# Reshaping a nanobody against a Yersinia enterocolitica transcriptional regulator

The starting design is a 122-residue nanobody set against a transcriptional regulator from Yersinia enterocolitica, or possibly one domain of it.

Target: MKLKKYLSSMPRGTSKKLAQQLGISPSHLSQWVTNKTTISPARCIEIEVLTDGVVTRADLRPNDWNSIWPDYQCNELNEMLEKGEV

Starting nanobody: QVQLQESGGGLVQAGGSLRLSCAASGTPGIIFREGWYRQAPGKEREFVATIGIFGRTNYADSVKGRFTISRDNAKNTVYLQMNSLKPEDTAVYYCAVYEFIIGGGGLIYQYWGQGTQVTVSS

The two are predicted to dock like this:
Amino acid sequence: MKLKKYLSSMPRGTSKKLAQQLGISPSHLSQWVTNKTTISPARCIEIEVLTDGVVTRADLRPNDWNSIWPDYQCNELNEMLEKGEV
Amino acid sequence: QVQLQESGGGLVQAGGSLRLSCAASGTPGIIFREGWYRQAPGKEREFVATIGIFGRTNYADSVKGRFTISRDNAKNTVYLQMNSLKPEDTAVYYCAVYEFIIGGGGLIYQYWGQGTQVTVSS
């Protein structure tokens, strides 16, 4: 799911809480949400984890995710949680 | 160091209810997901339910409609409400938390509670 769509589907205050968890300003998060700046690979992983895999690194970097993470599987986080294995 | 305090287990007759609690403290990172797992004697540990920091829940098929996971953010406590209990639900129930550290290279750390026995008699 795209980051903008995810946040618009969530309760009021989710964007503020996400920015707080990431340690960034609301305006910085807004630039990512509106695609005004590229989200670094490290930040993509953090957003994927914090959103329970709903917003994936492939969603955040659609043009180069497979070059950055050639072994990435999009269901990997959910499978880990279901098995209780890290 | 993360500390988990589980409570609420016990003996109950089939059709009854129990509420498990798990309080987490002492984390330097973000607890982004919390969950319940169970292990019956002679079986592998199985997933029961998880809840994310933004409230997204997942349930095992065997407990859907009977169990409800919830969080009280003010108490930093996760609950598992277990209704319509069956003898097959008899197990040790473990709370688990998943910690993530911003800037930590994407690593996820897992912590387990000691477990609480749930026994459902027929």

Numbering runs sequentially along each chain and follows no antibody scheme. Nothing here is measured in a lab: the structures and the effect of every change are computed.

The nanobody's CDR1 loop lays Ile30 against target Gln21 and Leu50, and Phe32 against Val49 and Leu77, while its Arg33 forms a salt bridge with target Asp52. CDR2 meets the target helix bearing Lys17. CDR3 reaches from target Glu46 to the C-terminal tail, which framework residues also contact.

Each round makes replacements in the reference, the best design so far.

## Round 1

Does Ile30→Leu/Phe32→Tyr help or harm binding?

Prediction: It harms it greatly. Binder Ile30 lies against target Gln21 and Leu50, and Phe32 against Val49 and Leu77, but the variant has no reliable placement on the target. This round cannot divide the blame, and both replacements are dropped.

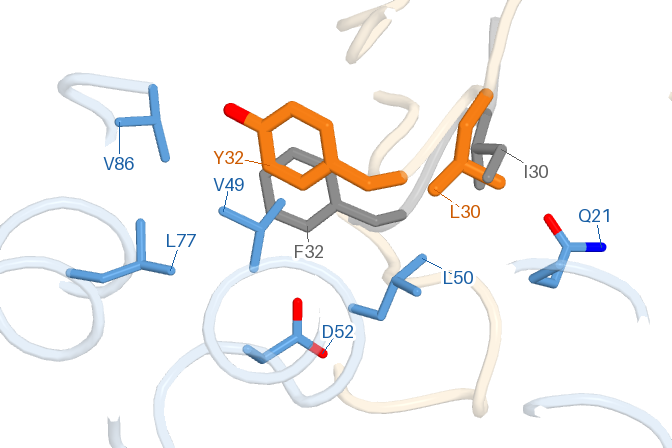
Ile30→Leu/Phe32→Tyr near target Gln21, Val49, Leu50 and Leu77, with old side chains gray, new ones orange and target residues blue. Here and below, any dashes link polar atoms that lie close in one sampled model; the text counts only contacts that most of the models share.

## Round 2

Does the Phe32→Tyr variant hold the target as well as before?

Prediction: No, far less well. Even alone, this replacement leaves the binding arrangement uncertain. Tyrosine adds only a hydroxyl, which may be too polar or bulky for the greasy patch at target Val49 and Leu77. Phe32 stays.

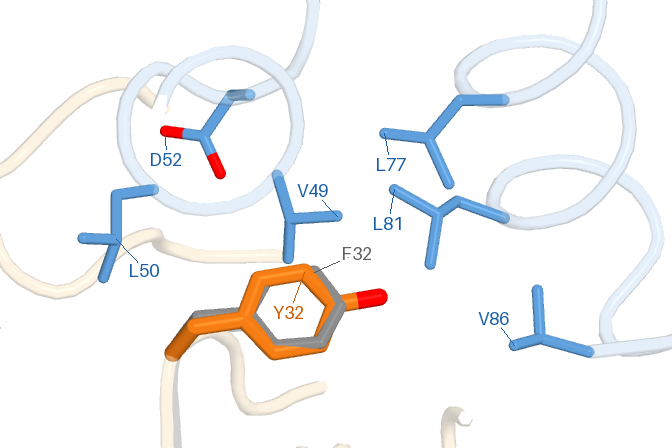
Phe32→Tyr near target Val49, Leu77 and Leu81.

## Round 3

Is Tyr98→Phe/Phe100→Leu worse at binding than the reference?

Prediction: No, it is better, and becomes the reference. In CDR3, Phe98 keeps target Leu81 and Val86 but leaves Met80. Leu100 keeps target Glu46 and Val49 and adds Leu50. Shedding a hydroxyl and trading a ring for a branched chain may suit these largely nonpolar surfaces, though the credit belongs to the pair.

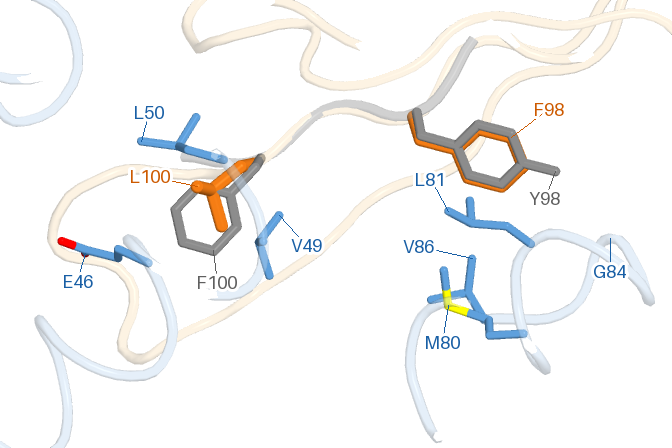
Tyr98→Phe/Phe100→Leu near target Glu46, Val49, Leu50, Leu81 and Val86.

## Round 4

Before ordering Leu100→Ile, should we expect it to hurt binding?

Prediction: No, it is essentially neutral. The side chain exchanges target Leu50 for Ile45 while staying on Glu46 and Val49, and CDR2 loses some contacts. Either branched hydrophobe seems to serve along this helix, so the reference keeps Leu100.

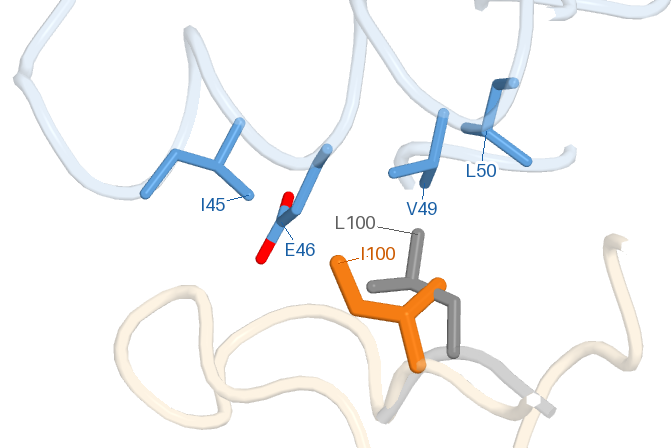
Leu100→Ile near target Ile45, Glu46, Val49 and Leu50.

## Round 5

How does Asn58→Arg change affinity?

Prediction: It probably raises it. Asn58, in CDR2, has no lasting contact with the target. The longer, positive arginine reaches target Asn78 and forms a salt bridge with Glu82, while binder Arg33 gains a hydrogen bond to Asn78. That added reach plausibly explains the gain, and Arg58 joins the reference.

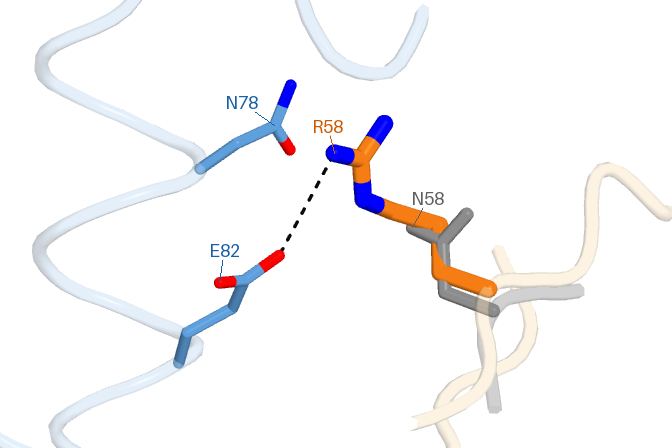
Asn58→Arg near target Asn78 and Glu82.

## Round 6

Is Thr57→Leu/Ile108→Leu an improvement on the reference?

Prediction: Yes, and both are carried forward. Binder position 57 makes no sustained target contact with either side chain. In CDR3, Leu108 keeps target Val86 and adds Val49, and binder Gln110 gains a hydrogen bond to the Val86 backbone. A snugger fit against the tail is plausible, but neither replacement is tested alone.

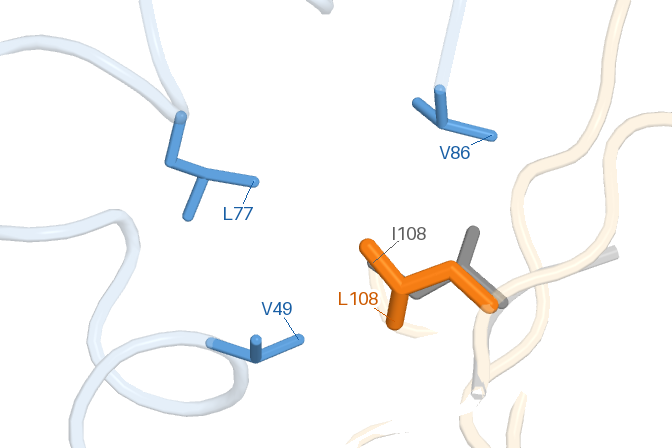
Ile108→Leu near target Val49, Leu77 and Val86.

## Round 7

Does Ile53→Leu help or harm binding?

Prediction: Neither, really. Both side chains rest against target Lys17 and Gln21, and this CDR2 residue's backbone keeps its hydrogen bond to Lys17. Where the chain branches seems to matter little here. Ile53 stays.

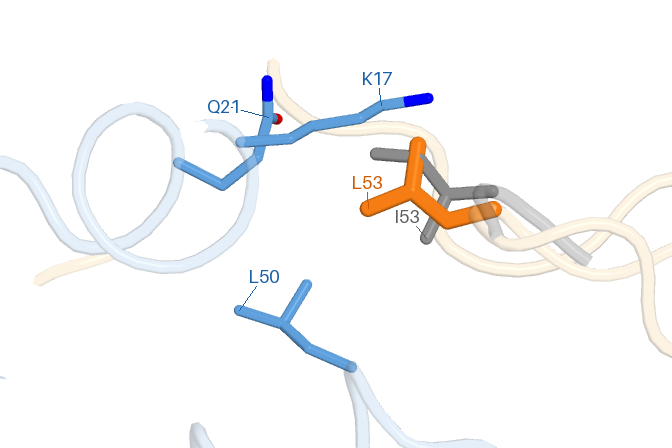
Ile53→Leu near target Lys17, Gln21 and Leu50.

## Round 8

With Phe98→Tyr, is the target held as firmly as before?

Prediction: No, less firmly. The ring regains target Met80 but leaves Gly84. Binder Leu108 and Gln110 lose their packing and hydrogen bond, respectively, with target Val86. The hydroxyl may unsettle the tail, which suggests that its removal contributes to the gain in round 3. Phe98 remains.

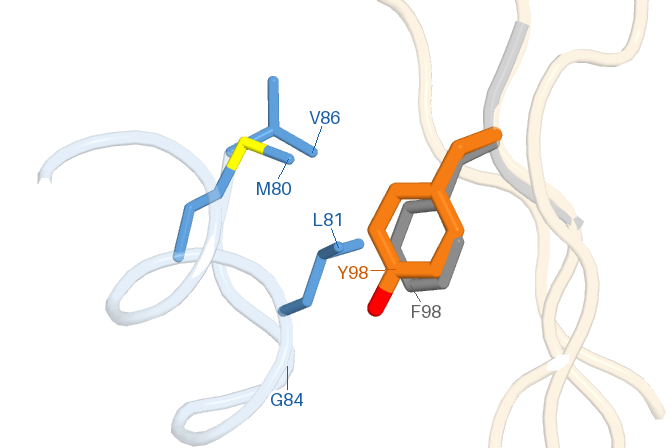
Phe98→Tyr near target Met80, Leu81, Gly84 and Val86.

## Round 9

Does Phe32→Leu bind worse than the reference?

Prediction: Yes, far worse, and it is discarded. Binder Phe32 now sits against target Val49 and Leu81, whereas the leucine variant finds no dependable pose. Being hydrophobic is apparently not enough, and the ring's size and flat shape may matter too.

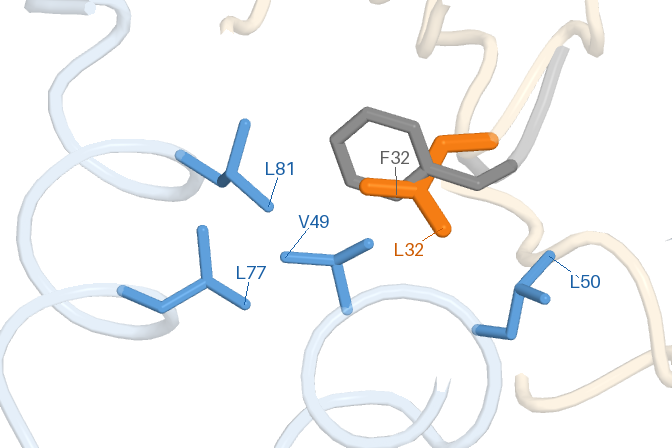
Phe32→Leu near target Val49, Leu50, Leu77 and Leu81.

## Round 10

Would ordering Arg58→Lys/Phe98→Tyr cost us binding?

Prediction: Yes, binding suffers, and neither is kept. In the current reference, Arg58 hydrogen-bonds to target Asn78; lysine instead forms a salt bridge with Glu82. Tyr98 again shifts from target Gly84 to Met80. Since that replacement is unfavorable alone, the lysine's own effect remains unclear.

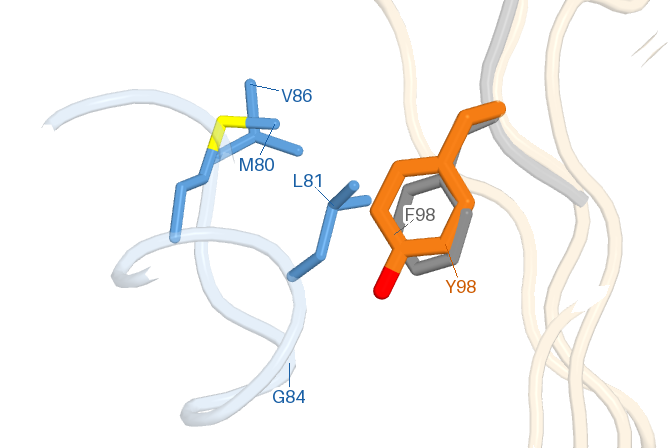
Phe98→Tyr near target Met80, Leu81, Gly84 and Val86.

## Round 11

What does Phe32→Leu/Gly105→Ser do to affinity?

Prediction: It probably lowers it sharply. Gly105, in CDR3, only grazes target Ala42 and Ile45, and the variant cannot be placed with confidence. Removing the Phe32 ring from target Val49 and Leu81 does this by itself, so we learn only that serine offers no rescue. Both are dropped.

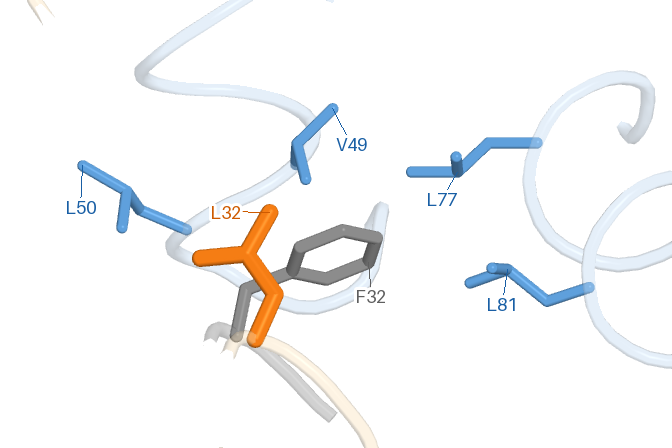
Phe32→Leu near target Val49, Leu50, Leu77 and Leu81.

## Round 12

Does Ile30→Val/Leu108→Ile improve on the reference?

Prediction: No, it is on par, and the reference stands. Val30 still meets target Gln21, and Ile108 still meets Val49 and Val86. Binder Gln110 loses its hydrogen bond to the tail, while Arg33 and Arg58 gain bonds to target Asn78 and the Asp52 backbone. The replacements could each be neutral, or could cancel.

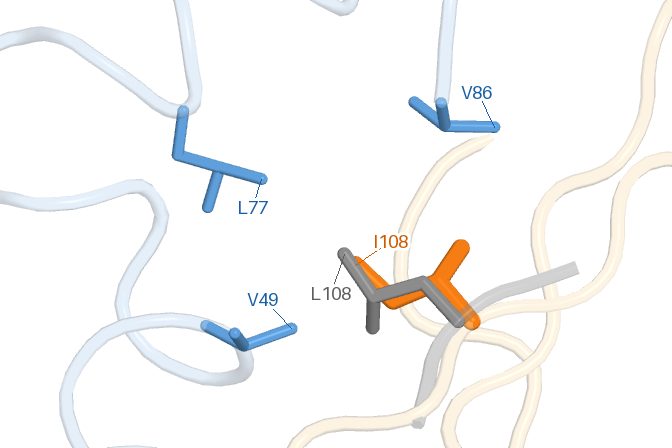
Leu108→Ile near target Val49, Leu77 and Val86.

## Round 13

Is Arg33→Lys a help or a hindrance?

Prediction: A hindrance. Lysine preserves the salt bridge with target Asp52 and the contact with Leu81, so the direct contacts do not explain the loss. Farther away, binder Gln110 loses its bond to target Val86. Arginine's broad, flat charged group may fit better, and it stays.

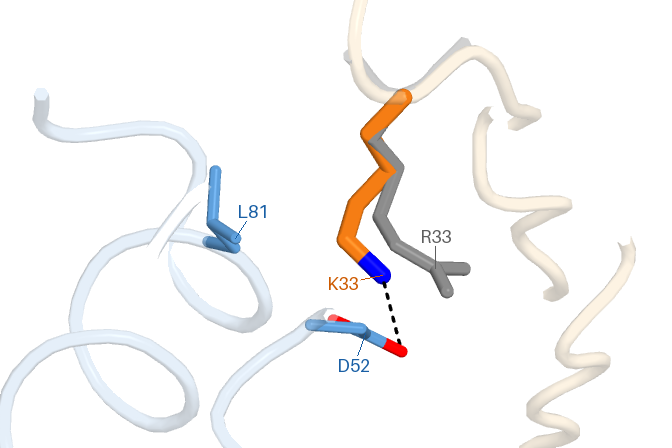
Arg33→Lys near target Asp52 and Leu81.

## Round 14

Does Ile102→Asn keep the same grip on the target?

Prediction: No, the grip weakens. Ile102, in CDR3, nestles against target Leu22 and Glu46. Asparagine merely brushes these, along with Gln21 and Arg43. A polar amide probably cannot replace that nonpolar packing, even with polar neighbors available. Ile102 is retained.

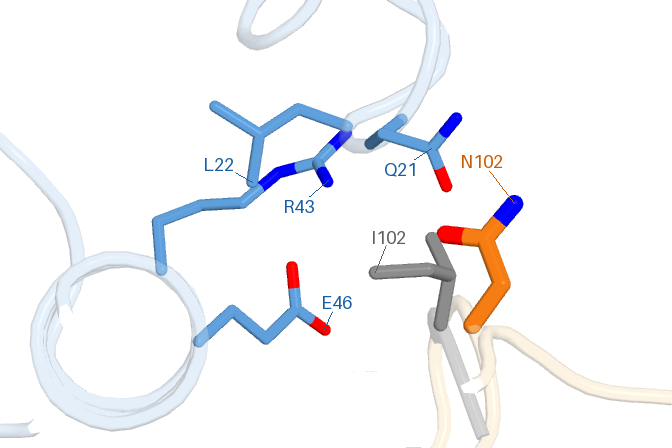
Ile102→Asn near target Gln21, Leu22, Arg43 and Glu46.

## Round 15

Is Arg56→Asp a poorer binder than the reference?

Prediction: Yes, much poorer. Arg56, in CDR2, lies along target Asp52 and Val54, and without it no trustworthy pose emerges. Aspartate is shorter and would bring negative charge toward Asp52, so lost packing and repulsion may both contribute. Arg56 stays.

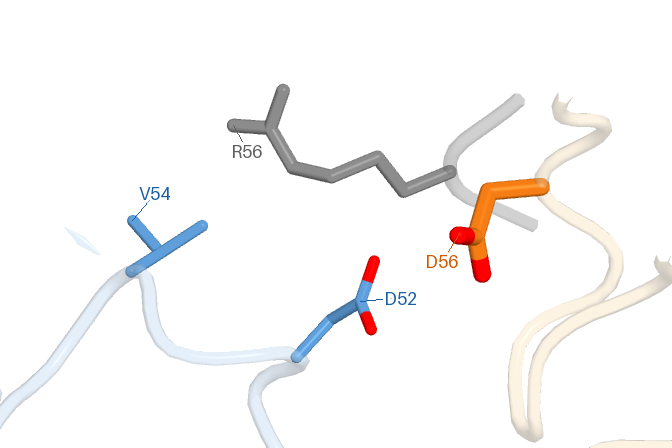
Arg56→Asp near target Asp52 and Val54.

## Round 16

Before Ile53→Thr goes on an order, does it look likely to hurt binding?

Prediction: No, it makes little difference. Threonine swaps packing against target Lys17 and Gln21 for hydrogen bonds to them, and the backbone bond survives. These long polar residues seem to accept either kind of partner. The reference keeps Ile53.

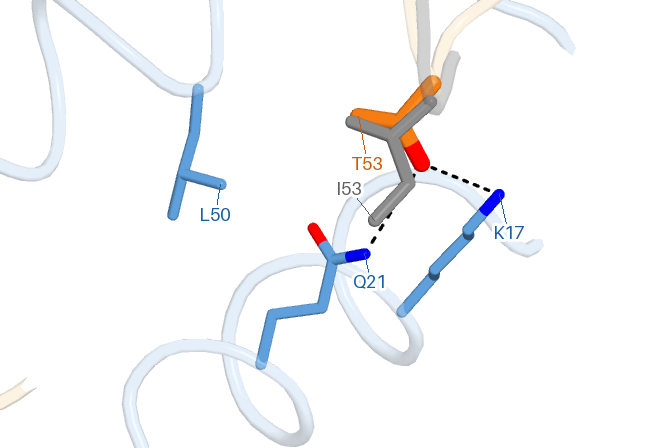
Ile53→Thr near target Lys17, Gln21 and Leu50.

## Round 17

How does Ile30→Val affect affinity?

Prediction: It probably raises it, and this variant becomes the reference. The smaller valine meets target Gln21 just as isoleucine does, so the contacts leave the gain unexplained. The result suggests that Leu108→Ile offsets this benefit in round 12.

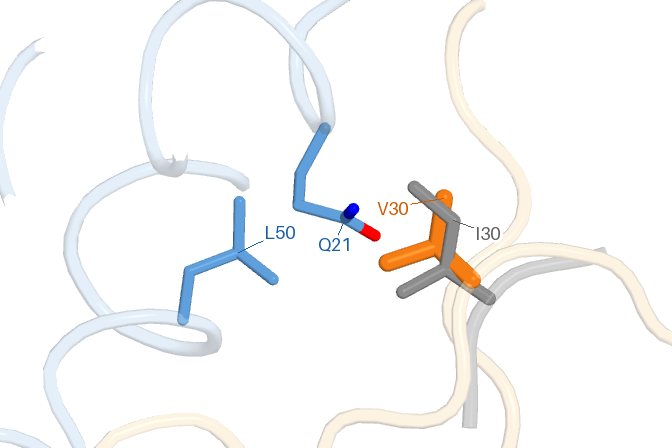
Ile30→Val near target Gln21 and Leu50.

## Round 18

Is Phe32→Pro/Gln110→Gly a step forward for binding?

Prediction: No, a step backward, and both are dropped. Pro32 keeps target Val49 but exchanges Leu81 for Leu50. Gly110 has no side chain to hydrogen-bond with target Val86 and hardly reaches it. Either loss could matter. Why this variant keeps a pose when those with Tyr32 or Leu32 do not is unclear.

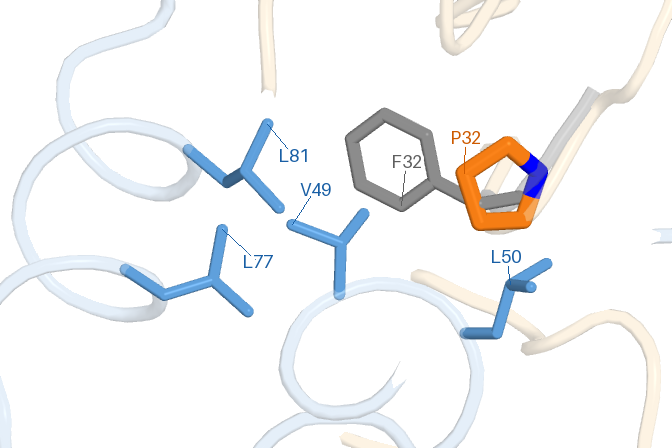
Phe32→Pro near target Val49, Leu50, Leu77 and Leu81.

## What this target wants

The best design is the round 17 variant, carrying Ile30→Val/Thr57→Leu/Asn58→Arg/Tyr98→Phe/Phe100→Leu/Ile108→Leu. It is predicted to bind far better than the start, with a confidently modelled interface.

Final nanobody: QVQLQESGGGLVQAGGSLRLSCAASGTPGVIFREGWYRQAPGKEREFVATIGIFGRLRYADSVKGRFTISRDNAKNTVYLQMNSLKPEDTAVYYCAVFELIIGGGGLLYQYWGQGTQVTVSS

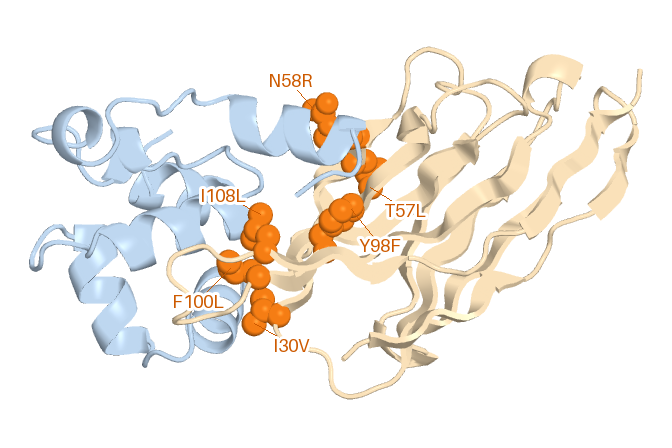
The whole final complex, with the target pale blue, the binder pale orange and side chains that differ from the start as orange spheres.

The predictions favor nonpolar side chains over target Leu22, Val49, Leu50, Leu81 and Val86. On the binder, that means phenylalanine at 32 and 98, isoleucine at 102, leucine or isoleucine at 100, and probably leucine at 108. Valine is preferred to isoleucine at 30.

Facing target Asp52 and Asn78, they favor arginines at binder positions 33, 56 and 58. Binder Gln110 bonds to the target's tail, though its contribution is never isolated. Position 53 is tolerant, accepting isoleucine, leucine or threonine.

The costliest predicted changes are tyrosine or leucine at binder position 32 and aspartate at 56. Tyrosine at 98, asparagine at 102 and lysine at 33 are also disfavored.